Antibody Fv design against an HMA domain-containing protein

The target is an HMA domain-containing protein from Bacteroidota: MQVEKTANAMAKEGKTESFKVYGNCGMCERRIEGALKKVEGVYSADWDVDTKQLTVNYNPEVIQLKEIKQVVANAGHDSDEVRAKEEVYNNLPGCCQYERPVSNEGN

The starting Fv, numbered sequentially along each chain, is: VH: QVQLQQPGAELVKPGASVKMSCKASGYTSTRAYETWVKQRPGQGLEWIGDIVPYNGNTNYNEKFKSKATLTVDTSSSTAYMQLRSLTSEDSAVYYCARVDIATIERGKYKEYWGQGTSVTVSS VL: DIVLTQSPVSLAVSLGQRATISCRASESLKHSHTIDLYWYQQKPGQAPKLLIYRASNLYSGIPARFSGSGSRTDFTLTIHPVEADDVATYYCQQIFIYPLTFGGGTKLEIK

All structures and binding effects here are computed, and only experiments could confirm them.

The first trial changes VH tyrosine 33 to methionine, and the predicted effect is negative. In the starting design, which is the template until something outperforms it, VH Tyr33 rests against target Gly94 and Cys95. The variant has no reliable pose, but a flat ring may suit this patch better than a flexible chain.

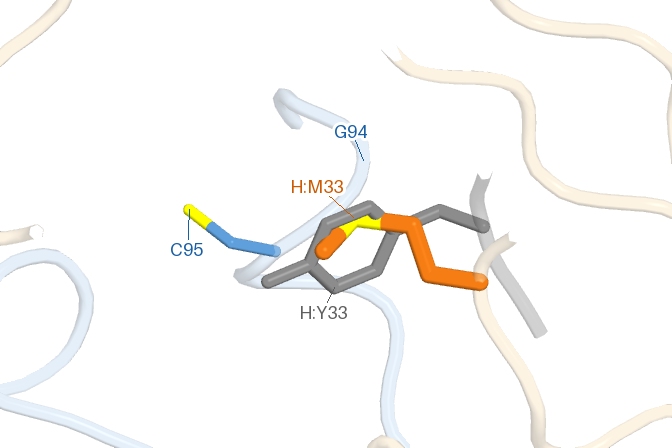
VH tyrosine 33 to methionine, with the old side chain gray, the new one orange and target Gly94 and Cys95 blue. Dashes in these pictures mark polar contacts in a single prediction; some don't hold up in repeat predictions, and the text doesn't count them.

Changing VL tyrosine 98 to isoleucine is expected to hurt. The tyrosine lies against target Met27 and Pro93. Isoleucine's contacts are uncertain, though its shorter, branched shape may cover these nonpolar residues less well.

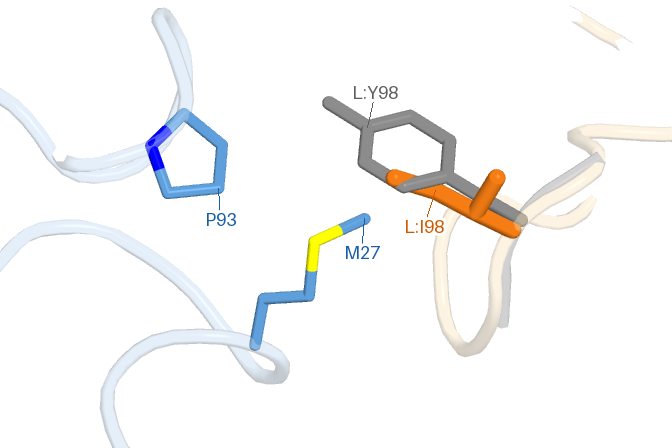
VL tyrosine 98 to isoleucine, beside target Met27 and Pro93.

With VL tyrosine 98 to asparagine, predicted affinity falls sharply. No dependable structure emerges. A small polar amide presumably offers target Met27 and Pro93 even less than isoleucine, which is at least hydrophobic.

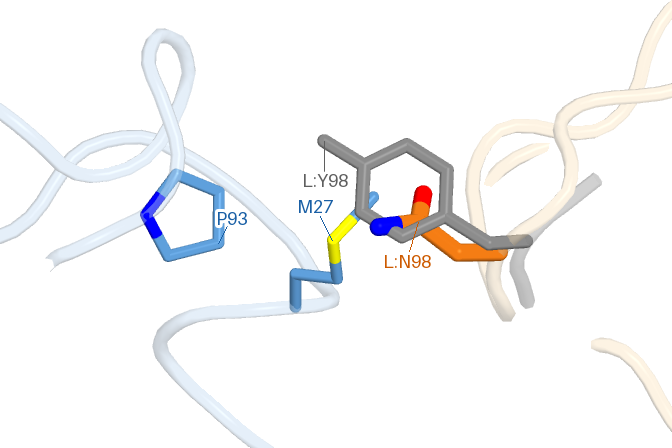
VL tyrosine 98 to asparagine, beside target Met27 and Pro93.

The edit of VL arginine 54 to leucine is disfavored by the calculation. The arginine touches target Val49 and forms a salt bridge with target Asp50. The new arrangement is unresolved, but leucine cannot pair charges, which is a likely cost.

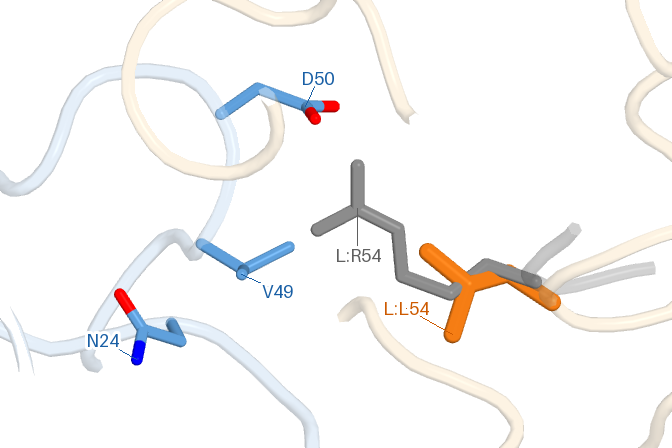
VL arginine 54 to leucine, near target Asn24, Val49 and Asp50.

The next trial combines VL histidine 31 to tyrosine, VL serine 32 to arginine and VL phenylalanine 96 to tyrosine, and is inferior by the score. In the template, VL His31 lies along target Glu29, Arg30 and Glu33, hydrogen bonding to the last. VL Ser32 bonds to target Asp46, and VL Phe96 holds target Arg30 through packing and a backbone hydrogen bond. The variant cannot be placed confidently, and no single edit can be blamed.

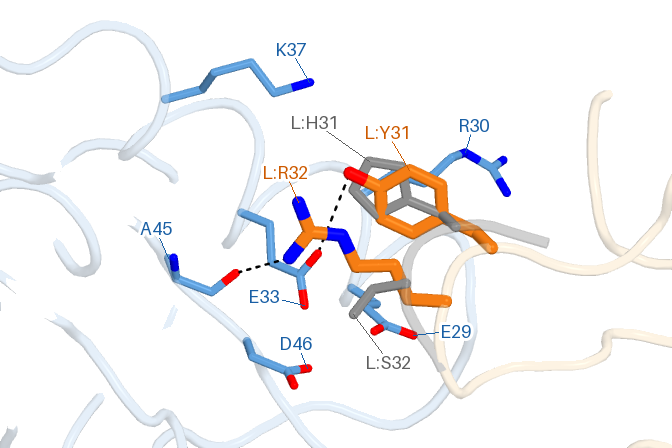
VL histidine 31 to tyrosine and VL serine 32 to arginine, near target Glu29, Arg30, Glu33 and Asp46.

For VL aspartate 36 to threonine, the predicted effect is strongly negative. The aspartate hydrogen bonds to the backbone of target Gly26. Losing that bond may contribute, or threonine's branched side chain may fit poorly here; without a trustworthy pose, the cause stays open.

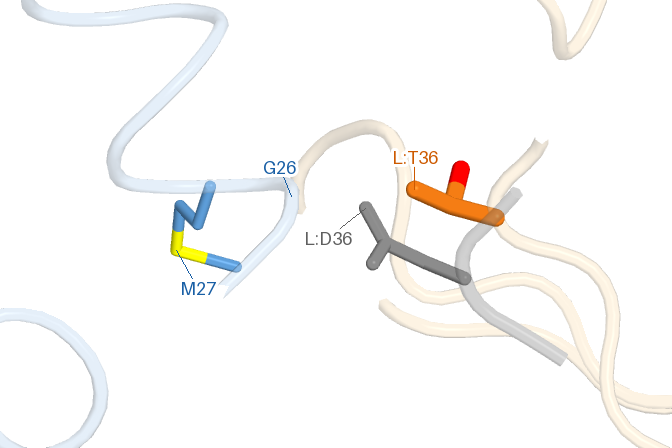
VL aspartate 36 to threonine, beside target Gly26 and Met27.

Changing VH tyrosine 54 to glutamine is expected to help, and this design becomes the template. The tyrosine hydrogen bonds to target Gln97, whereas the glutamine makes no lasting contact. Neighboring VH Asn55 takes up a bond to Gln97, so removing the ring may let the loop settle more comfortably.

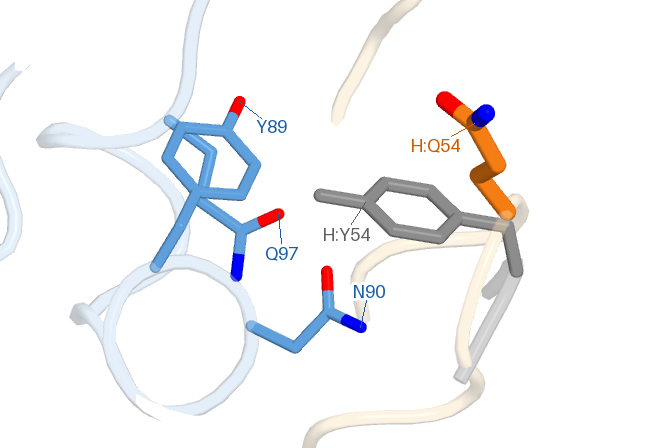
VH tyrosine 54 to glutamine, near target Tyr89, Asn90 and Gln97.

Together, VH tyrosine 33 to asparagine, VL histidine 31 to lysine and VL arginine 54 to tryptophan are heavily disfavored by the calculation. The edits replace the ring on target Gly94 and Cys95, the partner of target Glu33, and the arginine that pairs with target Asp50 and now also bonds to the target's Asn24 backbone. The resulting pose is uncertain, and the penalty may reflect disturbing several patches at once.

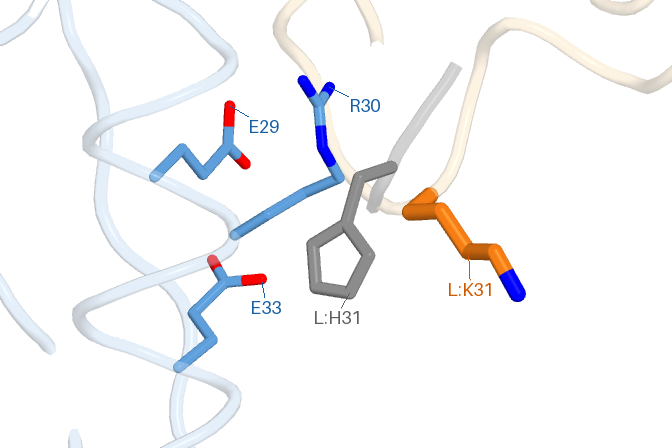
VL histidine 31 to lysine, beside target Glu29, Arg30 and Glu33.

With VH isoleucine 104 to proline, VL isoleucine 95 to serine and VL tyrosine 98 to leucine, predicted affinity falls. In the template, VH Ile104 sits against target Asn24, and VL Ile95 only grazes target Met27. The new contacts are unknown. Losing the VL Tyr98 ring is a plausible cause given the earlier trials, but it is not isolated here.

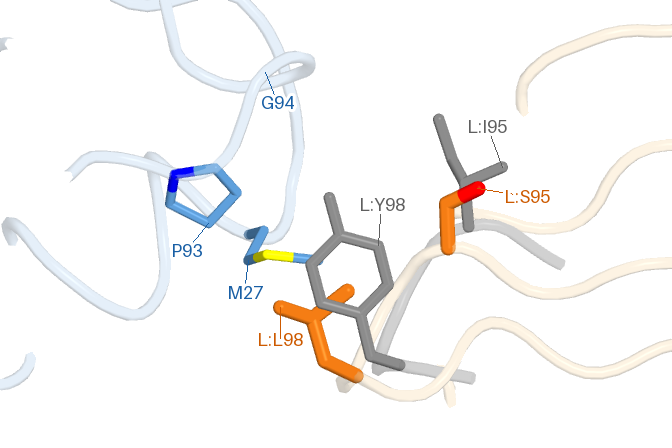
VL tyrosine 98 to leucine and VL isoleucine 95 to serine, near target Met27, Pro93 and Gly94.

A trial of VH tyrosine 33 to asparagine, VL histidine 31 to lysine and VL tyrosine 98 to isoleucine is far inferior by the score. It gives no reliable complex. The VL Tyr98 edit is already unfavorable alone, and also removing the rings that meet target Gly94, Cys95 and the Glu29 helix probably adds to the cost.

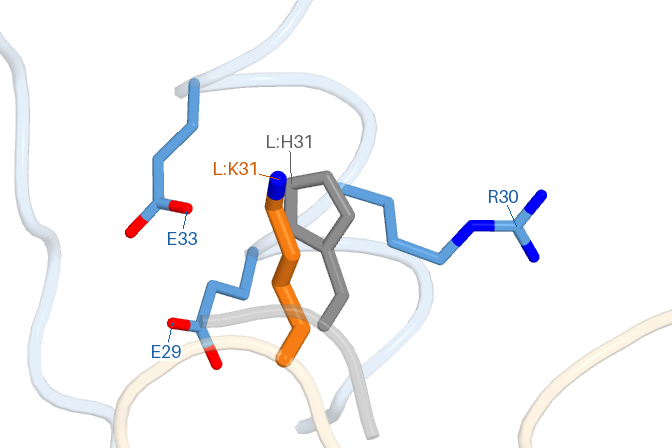
VL histidine 31 to lysine, with target Glu29, Arg30 and Glu33.

On its own, VH isoleucine 104 to proline leaves predicted affinity about level, and the template stays. Packing against target Asn24 gives way to a glancing contact with target Lys52, and VL Arg54 loses its bond to the Asn24 backbone. These contacts appear to matter little in this template.

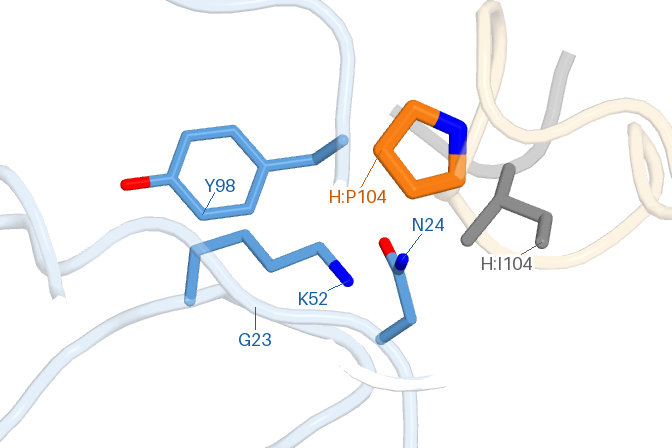
VH isoleucine 104 to proline, near target Gly23, Asn24, Lys52 and Tyr98.

For VH isoleucine 101 to phenylalanine, the predicted effect is positive, and the edit is kept. Both side chains lie against target Gln97 and Tyr98, but the larger ring may fill the space better. Elsewhere, VH Arg31 gains a salt bridge with target Glu99, and VL Ser32 trades packing against target Glu29 for side-chain and backbone hydrogen bonds to it.

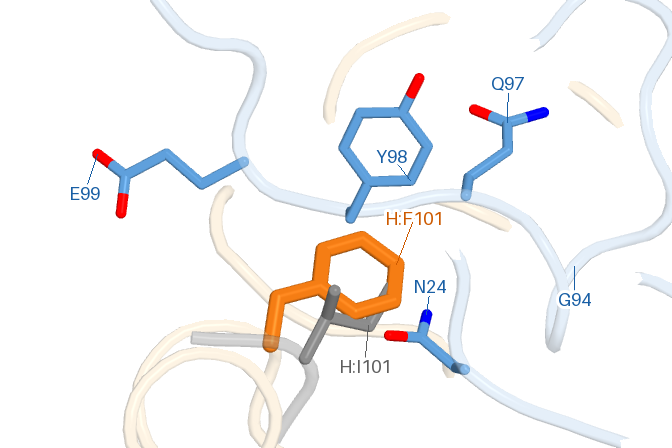
VH isoleucine 101 to phenylalanine, near target Gln97, Tyr98 and Glu99.

Changing VL arginine 54 to aspartate is expected to hurt. The contacts with target Val49 and Asp50 disappear, although VL Ser32 gains a bond to target Asp46 and VL His33 meets target Asp48. As with leucine, the missing positive charge is the likely problem, and aspartate may also repel Asp50.

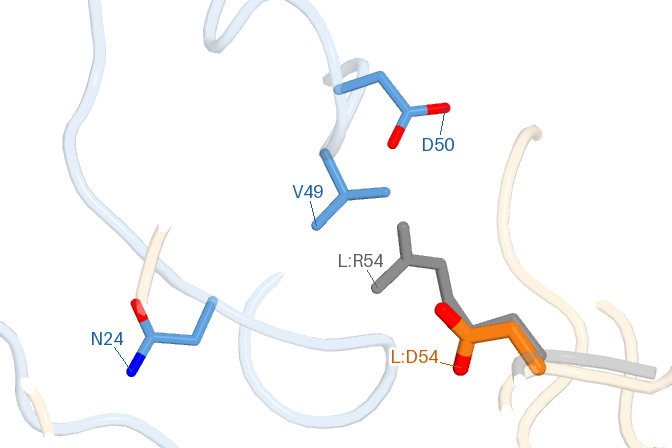
VL arginine 54 to aspartate, near target Asn24, Val49 and Asp50.

The combination of VL histidine 31 to tyrosine, VL aspartate 36 to serine and VL phenylalanine 96 to tyrosine is favored by the calculation and becomes the template. VL Tyr31 still covers target Glu29, Arg30 and Glu33, but lacks the hydrogen bond to Glu33. VL Ser36 only brushes target Gly26, while VL Tyr96 keeps the same hold on target Arg30. VL Ser32 and Thr34 lose their backbone bonds to target Glu29, so the contacts do not explain the gain. Both tyrosines also appear in the earlier unfavorable trial with VL Arg32, which casts suspicion on that arginine, though the designs differ elsewhere too.

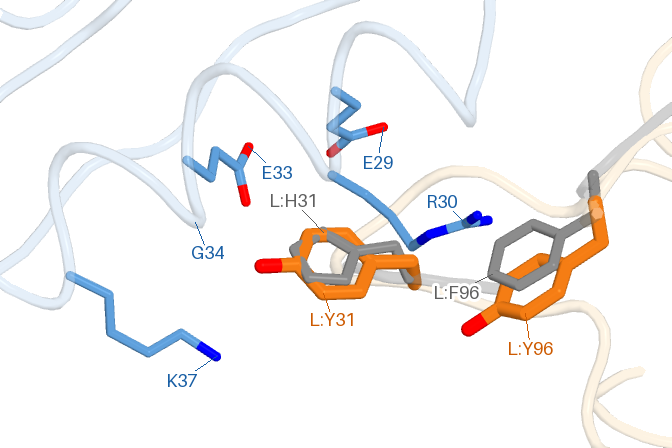
VL histidine 31 to tyrosine and VL phenylalanine 96 to tyrosine, near target Glu29, Arg30, Glu33 and Lys37.

With VH threonine 103 to proline, VH glycine 107 to serine and VH tyrosine 109 to arginine, predicted affinity rises, and all three enter the template. None of these CDR-H3 positions has a steady contact beforehand, and afterwards only VH Ser107 lightly touches target Gly23, Asn24 and Lys52. However, VH Phe101 moves from target Gln97 and Tyr98 to Asn24 and Cys95, and VH Ile104 leaves Asn24 and lies against target Tyr22 and Tyr98. VH Arg31 gains hydrogen bonds to target Asn90 and Gln97 and packing against target Tyr98. The edits probably act by reshaping the loop, and none can be credited alone.

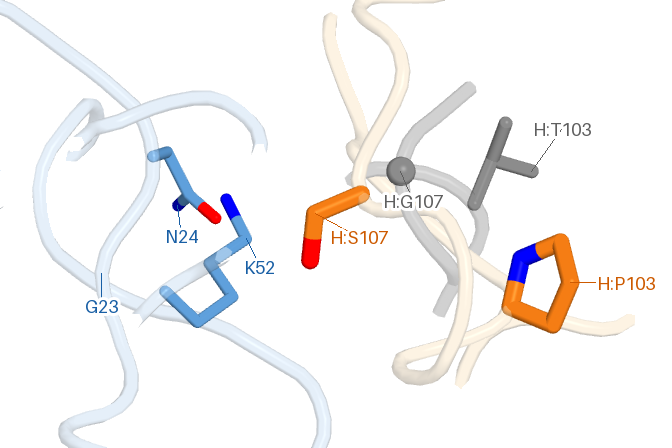
VH glycine 107 to serine and VH threonine 103 to proline, near target Gly23, Asn24 and Lys52, with the old binder laid onto the new pose.

A trial of VH glutamate 34 to valine, VH isoleucine 104 to proline and VL tyrosine 98 to phenylalanine is inferior by the score. VH position 34 has no steady target contact either way, and VL Phe98 retains the packing against target Met27 and Pro93. The proline gives up target Tyr22 and Tyr98 for a faint touch on Lys52. It may cost more now that VH Ile104 has different partners, but either other edit could be responsible.

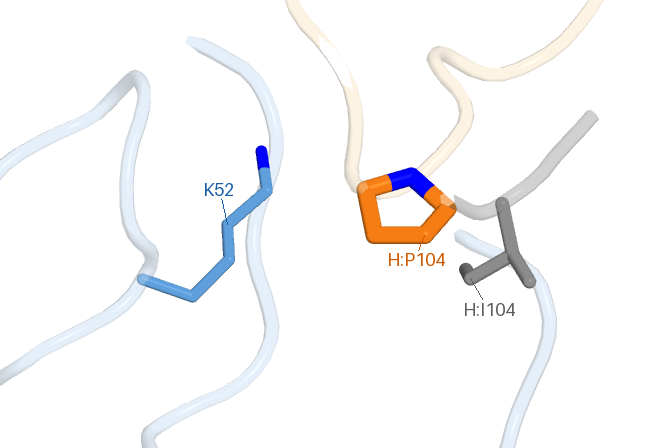
VH isoleucine 104 to proline, near target Lys52, with the old binder laid onto the new pose.

The best design is far superior to the start by the score, and its interface is predicted with confidence. It carries VH Gln54, Phe101, Pro103, Ser107 and Arg109, with VL Tyr31, Ser36 and Tyr96: VH: QVQLQQPGAELVKPGASVKMSCKASGYTSTRAYETWVKQRPGQGLEWIGDIVPQNGNTNYNEKFKSKATLTVDTSSSTAYMQLRSLTSEDSAVYYCARVDFAPIERSKRKEYWGQGTSVTVSS VL: DIVLTQSPVSLAVSLGQRATISCRASESLKYSHTISLYWYQQKPGQAPKLLIYRASNLYSGIPARFSGSGSRTDFTLTIHPVEADDVATYYCQQIYIYPLTFGGGTKLEIK

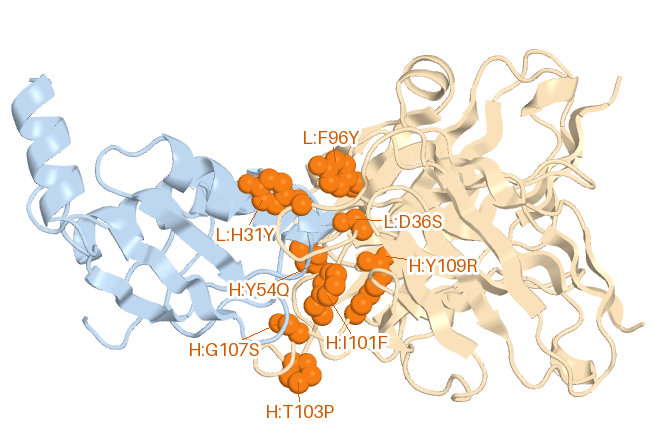
The whole final complex, with the target pale blue, the binder pale orange and side chains that differ from the start as orange spheres.

Against this target, the predictions favor aromatic side chains at the main packing sites: VH Tyr33 on target Gly94 and Cys95, VL Tyr98 on target Met27 and Pro93, and VH Phe101 on target Asn24 and Cys95. Rings at VL 31 and 96 cover the target helix around Arg30, and hydrophobic VH Ile104 meets target Tyr22 and Tyr98.

Around this packing, they favor a positive charge at VL 54 facing target Asp50. The best design also keeps hydrogen-bonding side chains at VL 32 to 34 for target Glu29, Glu33 and Asp46, and uses VH Arg31, Asn55 and Asn57 to reach target Asn90, Gln97 and the Leu92 backbone. Positions with little direct contact, including VH 54 and parts of CDR-H3, are worth varying. The predictions argue against nonaromatic residues at VH 33 or VL 98, a neutral or acidic residue at VL 54, threonine at VL 36 even though serine is accepted there in combination, and, less certainly, arginine at VL 32.